# Designing an antibody around the amino terminus of a GrpB family protein

A methionine begins the target chain, and its flexible, sulfur-containing side chain is part of the binding site. The target is a GrpB family protein from Pseudomonadota, and the site extends from that opening loop across strands bearing hydrophobic residues, histidines and a lysine.

Target sequence: MGKHLVAIHHIGSTAVPGLAAKPIIDILLEVITHDSSDITSALCASGYQARGENGMSGRRYYTKGLQGRRTHHVHAFIQGSPDIIRHLAFRDYLRKYPDIRDSYAAVKYAAQRDCRGESNVYCELKNAFVQTHQQRALALYPF

The binder is an antibody Fv, made of heavy-chain and light-chain variable domains.

Starting design: VH: QVQLVQSGAEVKKPGASVKVSCKASGYDFALYAMHWVRQAPGQGLEWMGYIAAILQVVKYNEKFKGKATMTSDTSASTAYMELSSLRSDDTAVYYCARAPGVLGGYAYWGQGTTVTVSS VL: DIVMTQSPSTLSASVGDRVTITCKASQSVGKDLAWYQQKPGKAPKLLISDASKLQSGVPSRFSGSGSGTEFTLTISSLQPDDFATYFCQQLDKVPYTFGQGTKLEIK

Predicted complex (target, then binder):
């Protein structure tokens, strides 16, 4: 793990105090390279499964679970990736604005209940919410 | 200020176990690896392993697998190292240490915990 | 395991001397090398990281150089506070091994 790992960040809903969340810890790793077998080897020896990019170009995704339940998600990005700033900015924004945090929790809860067929209006509202506030979070983020 | 404060000295008989604690302050404990290093009397330094709490990763020097068990309590910002089946050659000072980030050497050290194993 | 070999094992010197301690790795560690000072009864103190980066609060008379398999720690003008044991450590591959130490004694 050591020399290729630049930083570890707690991200996602569990990193925002007072935000309703599934008990899944999302972790962002800043890495020098994805070619280091040391990071993948250390994670896998500790019970993670490597998932490749899993739908996001430039990411290495790892999941850990116990008895069929996910407990941890790891998102590795190369240092300097704009995805690092995007995740950190959104986390810090939700930490700073409790009214927006609570609105996000409400939209997530509604989306969880009904993301099937014609009842997808809450999933669309969640996606629009995230897009709007992620853009604002990036604009406010101190680079 | 980053500070690492270890538990006090221990005197143990062969066959016993000991659990050394390292309480951290001044930073987000879970986001940094805590390393353990030992120093037998009159000897050099030996790297024992690390624990990275948020990732739930523990890495041991193979020499100490089965002897040492590293754990942590994130709510107490405390790392632990338990040594089992103590022998006289486990007599040493045990240090916890942390790098300033994930790169470079250990800028932060605990004061050390002396474990003495004697019959 | 990467073996770190320091030389000399013991060094006698006087205040004002220029002192050089070497550390050789059994295989390349790039620049992933740290130097520590340790006084009796105390925890090690980090002097140099990444082979040559001086740590905050460490006097500028300390310097480090090298890469790959050979590294040096230099004290340009020895002070009374510098009599101690010095260790190198490679941080390239687990286990993160230390050199055996160099004891710097007053002449």
């Amino acid at each position: 793990m050591g020399k290729h790992l630049v930083a570890i960040h707690h991200i996602g809903s569990t990193a925002v105090p007072g935000l309703a969340a599934k008990p899944i810890i999302d972790i962002l790793l800043e890495v020098i390279t994805h070619d280091s077998s040391d990071i993948t080897s250390a994670l896998c020896a500790s019970g993670y499964q490597a998932r490749g990019e899993n739908g996001m170009s430039g990411r290495r995704y790892y999941t850990k679970g116990l008895q069929g339940r996910r407990t941890h998600h790891v998102h590795a990005f190369i240092q300097g990736s704009p995805d690092i700033i995007r995740h950190l900015a959104f986390r810090d924004y939700l930490r700073k604005y409790p009214d927006i945090r609570d609105s996000y929790a409400a939209v997530k809860y509604a989306a969880q209940r009904d993301c099937r067929g014609e009842s997808n209006v809450y999933c669309e509202l969640k996606n629009a919410f995230v897009q709007t506030h992620q853009q604002r979070a990036l604009a406010l983020y101190p680079f | 200020q980053v500070q690492l404060v270890q538990s006090g000295a221990e005197v143990k008989k062969p066959g016993a176990s000991v659990k050394v604690s390292c309480k951290a302050s001044g930073y987000d404990f879970a986001l940094y690896a805590m390393h353990w290093v030992r120093q037998a009397p009159g000897q050099g330094l030996e790297w024992m392993g690390y624990i990275a709490a948020i990732l739930q990763v523990v890495k041991y020097n193979e020499k100490f697998k089965g002897k040492a068990t590293m754990t942590s309590d994130t709510s107490a910002s405390t790392a632990y190292m338990e040594l089992s089946s103590l022998r006289s050659d486990d007599t040493a000072v045990y240090y916890c240490a942390r790098a300033p980030g994930v790169l470079g050497g250990y800028a932060y050290w605990g004061q050390g915990t002396t474990v003495t194993v004697s019959s | 395991d990467i073996v770190m070999t320091q030389s000399p094992s013991t060094l006698s010197a006087s205040v004002g001397d220029r002192v050089t301690i070497t550390c050789k790795a059994s295989q390349s560690v790039g620049k992933d090398l740290a130097w520590y000072q340790q006084k009796p009864g105390k925890a090690p103190k980090l002097l140099i990281s990444d082979a040559s980066k001086l740590q905050s609060g460490v006097p500028s008379r300390f310097s480090g150089s090298g890469s790959g398999t050979e590294f040096t720690l230099t004290i340009s003008s020895l002070q009374p506070d510098d009599f101690a044991t010095y260790f190198c450590q490679q941080l390239d591959k687990v286990p993160y091994t230390f050199g055996q130490g160099t004891k710097l004694e007053i002449k």

Residues are numbered sequentially along each chain, not by an antibody convention. Every structure and binding effect described here is computed rather than measured. Each round makes one or two replacements in the best design so far and ranks the variant against it.

## The hydrophobic patch and the amino terminus

Round 1 makes heavy-chain Leu55His in CDR-H2, the second heavy-chain binding loop. The leucine nestles against target Met1, Ile8, Ile27 and Leu29, with a backbone hydrogen bond to target Tyr48. Predicted affinity falls sharply, and the variant has no reliably modelled binding position. A polar ring is probably a poor match for such oily neighbours, and leucine stays.

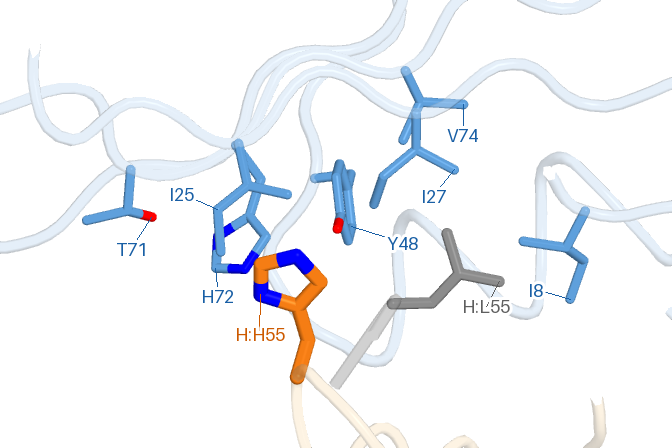
Heavy-chain Leu55His is laid onto the earlier design's pose, with the old side chain gray, the new one orange, and target residues including Ile8, Ile27 and Tyr48 blue. Here and below, any dashes link polar atoms that lie close in one sampled model; the text counts only contacts that most of the models share.

Round 2 tries light-chain Val94Glu in CDR-L3, where the valine has no consistent contact with the target. The result is a predicted gain, and the replacement is kept. The glutamate only grazes target Met1 and Gly2, while heavy-chain Val102 picks up contact with target Ala7. An acid may suit the positively charged amino terminus nearby, although no salt bridge appears.

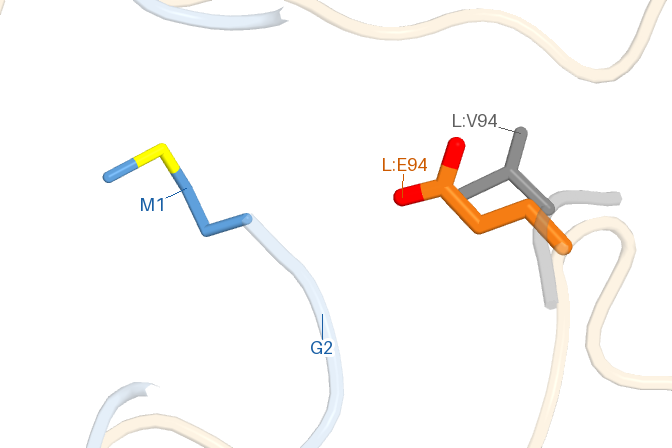
Light-chain Val94Glu is shown beside target Met1 and Gly2.

## Along the target's first strand

Round 3 combines heavy-chain Leu31Arg/Gly101Leu. The CDR-H1 leucine brushes target Ile8, His9 and His10, and the CDR-H3 glycine has no regular partner. A large predicted loss follows, with no dependable model of the complex, so neither is kept. Added charge or bulk could disturb the fit along the strand, but the two effects cannot be separated.

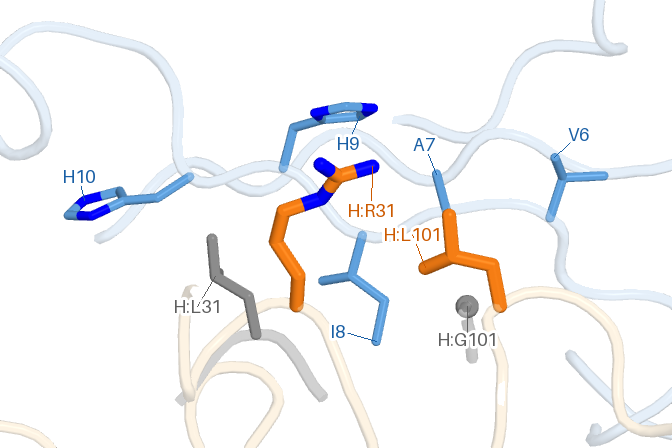
Heavy-chain Leu31Arg/Gly101Leu appears with target Val6 through His10.

Round 4 pairs heavy-chain Gly101Ile, at that same glycine, with light-chain Tyr96Phe, where the tyrosine lightly touches target Gly2. Predicted affinity falls steeply, and the pair is dropped. The phenylalanine keeps that faint contact, and the isoleucine skims target Leu5, Val6 and Ala7. Heavy-chain Val102 loses its packing against target Leu5 and Ala7, while target Ile8 trades heavy-chain Leu55 for heavy-chain Leu31. Both variants that enlarge heavy-chain Gly101 fare badly, suggesting that the loop needs glycine's small size or flexibility, though neither tests it alone.

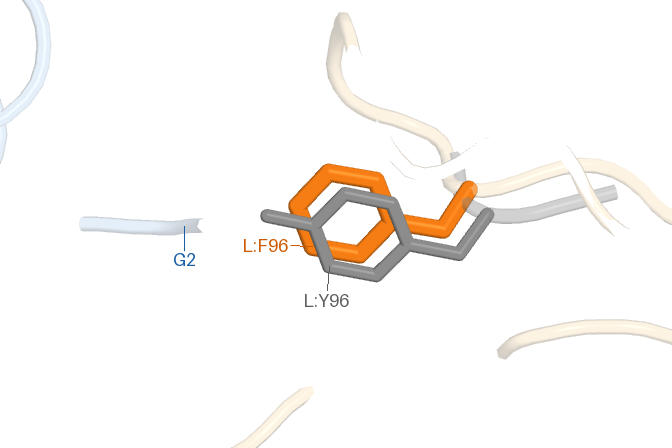
Light-chain Tyr96Phe is drawn next to target Gly2.

## CDR-H2 and its neighbours

Round 5 returns to the leucine lying among target Met1, Ile8, Ile27 and Leu29, with heavy-chain Leu55Ile. The predicted loss is large, and the antibody cannot be placed with confidence. Leucine again stays. Since histidine and isoleucine both do poorly, shape probably matters as well as hydrophobicity: isoleucine has the same atoms as leucine but branches closer to the backbone.

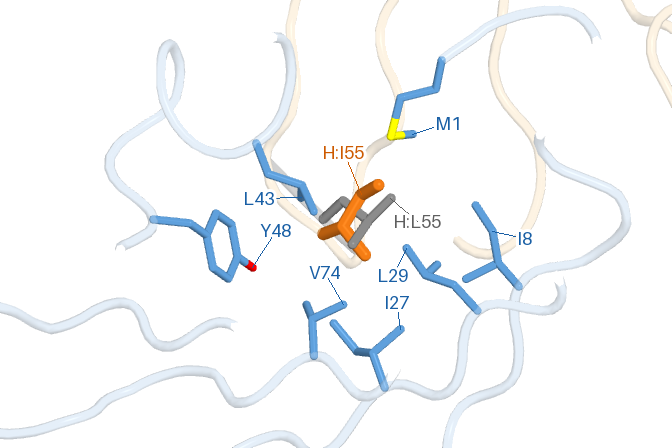
Heavy-chain Leu55Ile is shown among target residues including Met1, Ile8, Ile27 and Leu29.

In round 6, heavy-chain Tyr50Phe removes the hydroxyl from a tyrosine that rests against target Met1 and hydrogen-bonds to its backbone. Predicted affinity falls a long way, so tyrosine is retained. The phenylalanine holds no lasting contact, which suggests that the hydrogen bond helps keep the target's terminus against the ring.

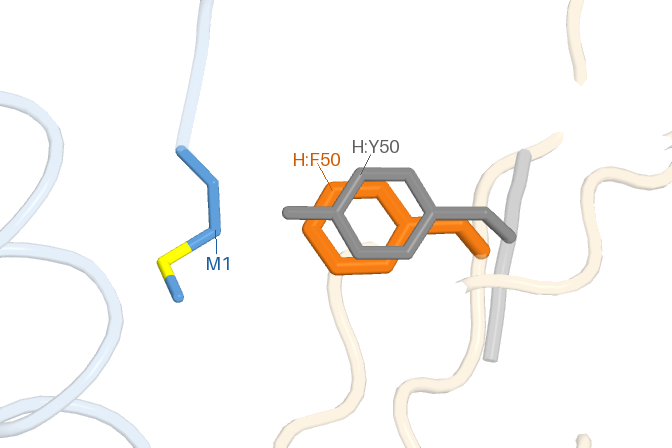
Heavy-chain Tyr50Phe appears alongside target Met1.

Round 7 makes heavy-chain Gln56Tyr/Val102Gly. The glutamine hydrogen-bonds to target Lys64 and leans on target His72, while the CDR-H3 valine covers target Leu5 through Ile8. This brings a predicted loss, and both are set aside. The tyrosine still meets His72 and makes a backbone hydrogen bond with Lys64, but the glycine scarcely reaches Leu5 and Val6. Light-chain Asp92 also stops packing against target Lys3. Losing the valine's hydrophobic surface is a plausible cause, though the tyrosine may contribute.

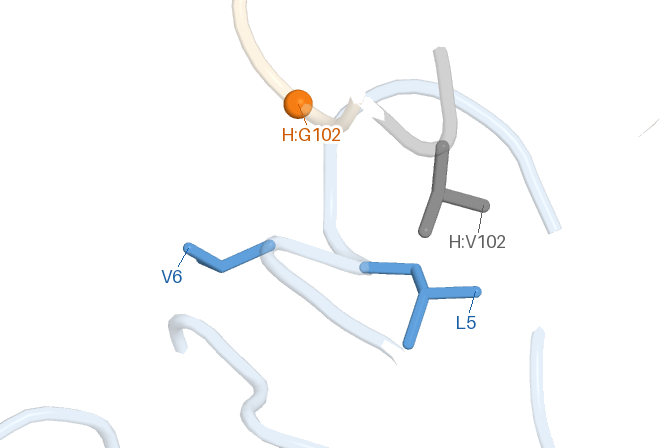
Heavy-chain Val102Gly is shown near target Leu5 and Val6, with the old binder laid onto the new pose.

Round 8 changes only the glutamine contacting target Lys64 and His72, through heavy-chain Gln56Glu. Predicted affinity rises, making this the best design so far. The glutamate forms a salt bridge with Lys64 and stays against His72, which gains a backbone hydrogen bond with heavy-chain Ile54. Adding a complementary charge with little change in shape seems to outweigh the packing lost between heavy-chain Tyr50 and target Met1, and between light-chain Asp92 and target Lys3.

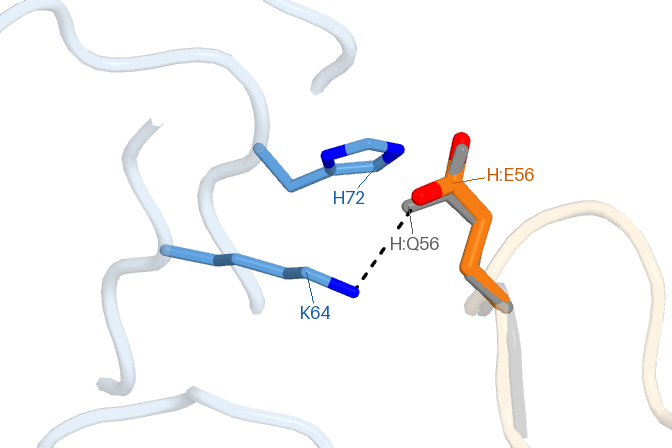
Heavy-chain Gln56Glu is drawn with target Lys64 and His72.

Round 9 tries heavy-chain Ile54Glu. Besides that backbone bond, the isoleucine presses against target His10, Ile25 and Ile27. There is a large predicted loss, with no trustworthy bound arrangement, and isoleucine remains. Burying a charge against two hydrophobic side chains would likely strip away its water with little compensation.

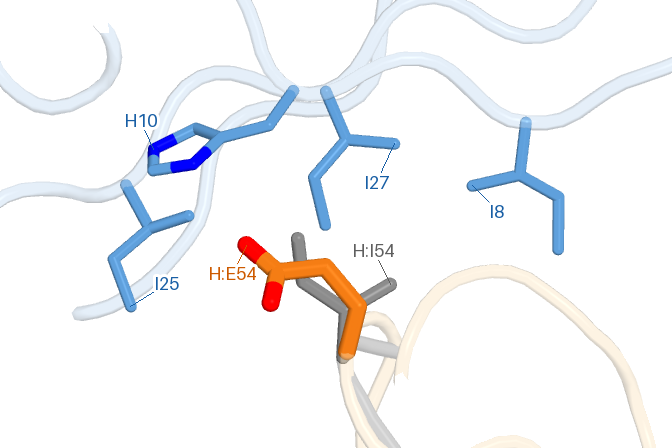
Heavy-chain Ile54Glu appears with target Ile8, His10, Ile25 and Ile27.

Round 10 brings heavy-chain Val57Gln, at a valine in glancing contact with Ala42, Leu43 and Ser46 on a target helix. Predicted affinity falls sharply, no convincing complex emerges, and valine is kept. Such light contacts do not explain so large an effect.

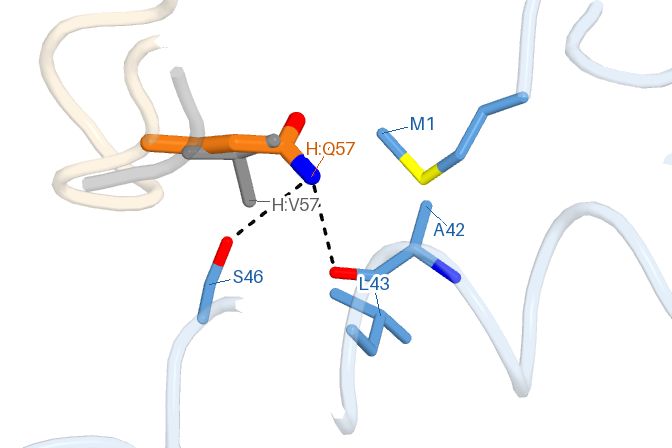
Heavy-chain Val57Gln is shown with target Met1, Ala42, Leu43 and Ser46.

## Around target Lys3

Round 11 makes heavy-chain Leu103Phe in CDR-H3, where the leucine lies against target Lys3. A predicted gain carries this replacement forward. The phenylalanine settles against target Met1, Gly2 and Leu5 instead, and heavy-chain Leu31 gains packing with target Ile8. The broad ring probably covers the target's opening loop more fully.

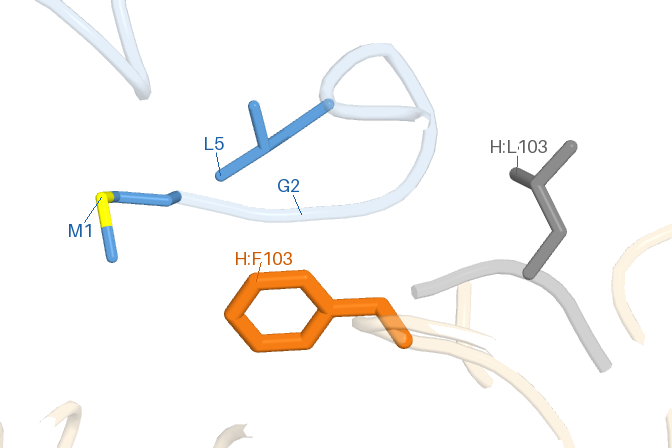
Heavy-chain Leu103Phe is drawn by target Met1, Gly2 and Leu5, with the old binder laid onto the new pose.

Round 12 joins heavy-chain Ala52Ile with light-chain Asp32Tyr. The alanine just reaches target Met1, and the CDR-L1 aspartate sits against target Lys3 in a salt bridge. Predicted affinity rises, and both are kept. The isoleucine takes over from heavy-chain Leu31 against target Ile8, while the tyrosine lies along Lys3 without the charge pairing. Heavy-chain Leu55 adds contact with target Leu43, and light-chain Asp92 gains a backbone hydrogen bond with Lys3. Fuller hydrophobic packing may explain the gain, but this round cannot assign it to either replacement.

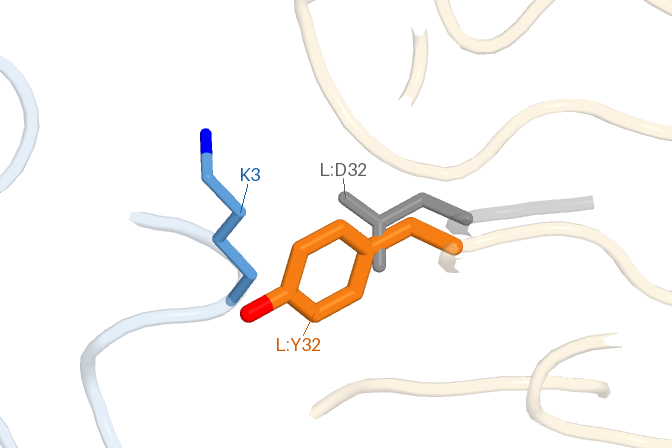
Light-chain Asp32Tyr appears beside target Lys3.

Round 13 combines heavy-chain Val58Ile, at a valine grazing target Ser46, with light-chain Tyr32Asp, which removes the ring from target Lys3. Predicted affinity is about unchanged, so the best design so far stands. The isoleucine remains peripheral, and the aspartate restores its salt bridge. That may offset two lost contacts: heavy-chain Leu55 with target Leu43, and the backbone bond between light-chain Asp92 and target Lys3.

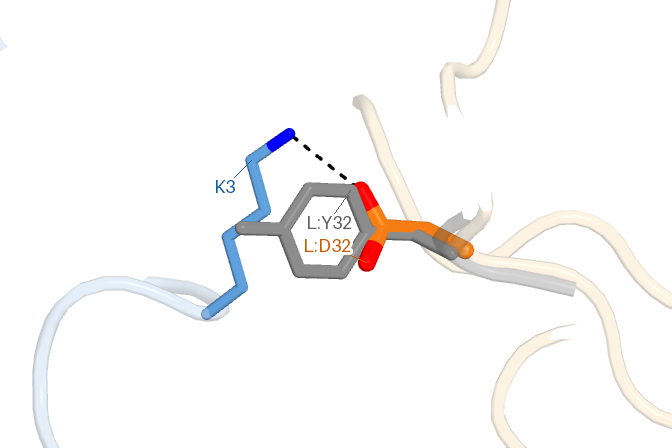
Light-chain Tyr32Asp is shown with target Lys3.

Round 14 makes light-chain Gly30Lys/Tyr32Asp, replacing a glycine with no stable target contact and the same tyrosine on target Lys3. Predicted affinity holds roughly level, and the pair is not adopted. The new lysine finds no steady partner, the salt bridge returns, and light-chain Asp92 again loses its backbone bond. Aspartate and tyrosine thus seem comparable here. That points toward heavy-chain Ala52Ile as the source of the round 12 gain, although no variant isolates it.

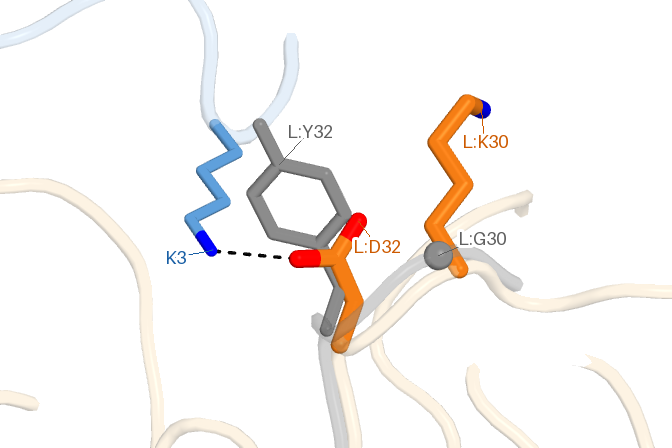
Light-chain Gly30Lys/Tyr32Asp is drawn with target Lys3.

## The whole interface

The best design overall comes from round 12 and carries heavy-chain Ala52Ile/Gln56Glu/Leu103Phe and light-chain Asp32Tyr/Val94Glu. Its predicted affinity is far above that of the start, and its interface is modelled with confidence.

Final design: VH: QVQLVQSGAEVKKPGASVKVSCKASGYDFALYAMHWVRQAPGQGLEWMGYIIAILEVVKYNEKFKGKATMTSDTSASTAYMELSSLRSDDTAVYYCARAPGVFGGYAYWGQGTTVTVSS VL: DIVMTQSPSTLSASVGDRVTITCKASQSVGKYLAWYQQKPGKAPKLLISDASKLQSGVPSRFSGSGSGTEFTLTISSLQPDDFATYFCQQLDKEPYTFGQGTKLEIK

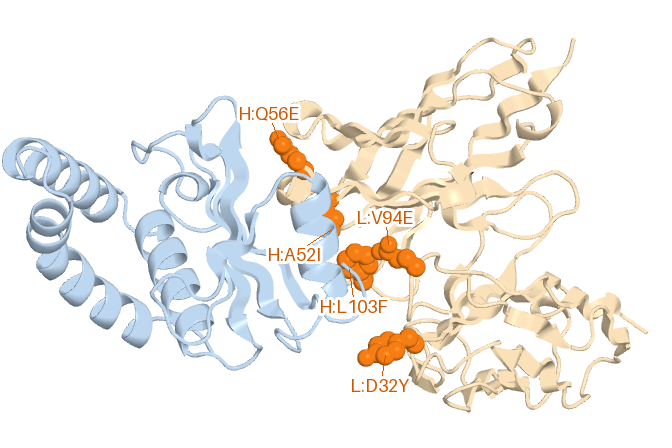
The final complex shows the target in pale blue and the binder in pale orange, with side chains that differ from the start as orange spheres.

The predictions favor a closely fitted hydrophobic centre. Heavy-chain Ile54 and Leu55 cover the patch around target Ile25, Ile27 and Leu29, with heavy-chain Ile52 against target Ile8. Heavy-chain Val102 follows the first strand, and an aromatic ring at heavy-chain 103 covers the opening loop.

Around that centre, they favor polar groups with specific partners: the heavy-chain Tyr50 hydroxyl for the backbone of target Met1, and glutamate at heavy-chain 56 for target Lys64. Glutamate is also preferred to valine at light-chain 94, near the target's terminus. Target Lys3 pairs with light-chain Asp92 and appears to accept either tyrosine or aspartate at light-chain 32.

The changes to avoid, by these predictions, are the polar replacements tried at heavy-chain 54, 55 and 57, altered branching at heavy-chain 55, and removal of the heavy-chain Tyr50 hydroxyl. Enlarging heavy-chain Gly101 or trimming heavy-chain Val102 also looks unfavorable, though that evidence comes only from paired replacements.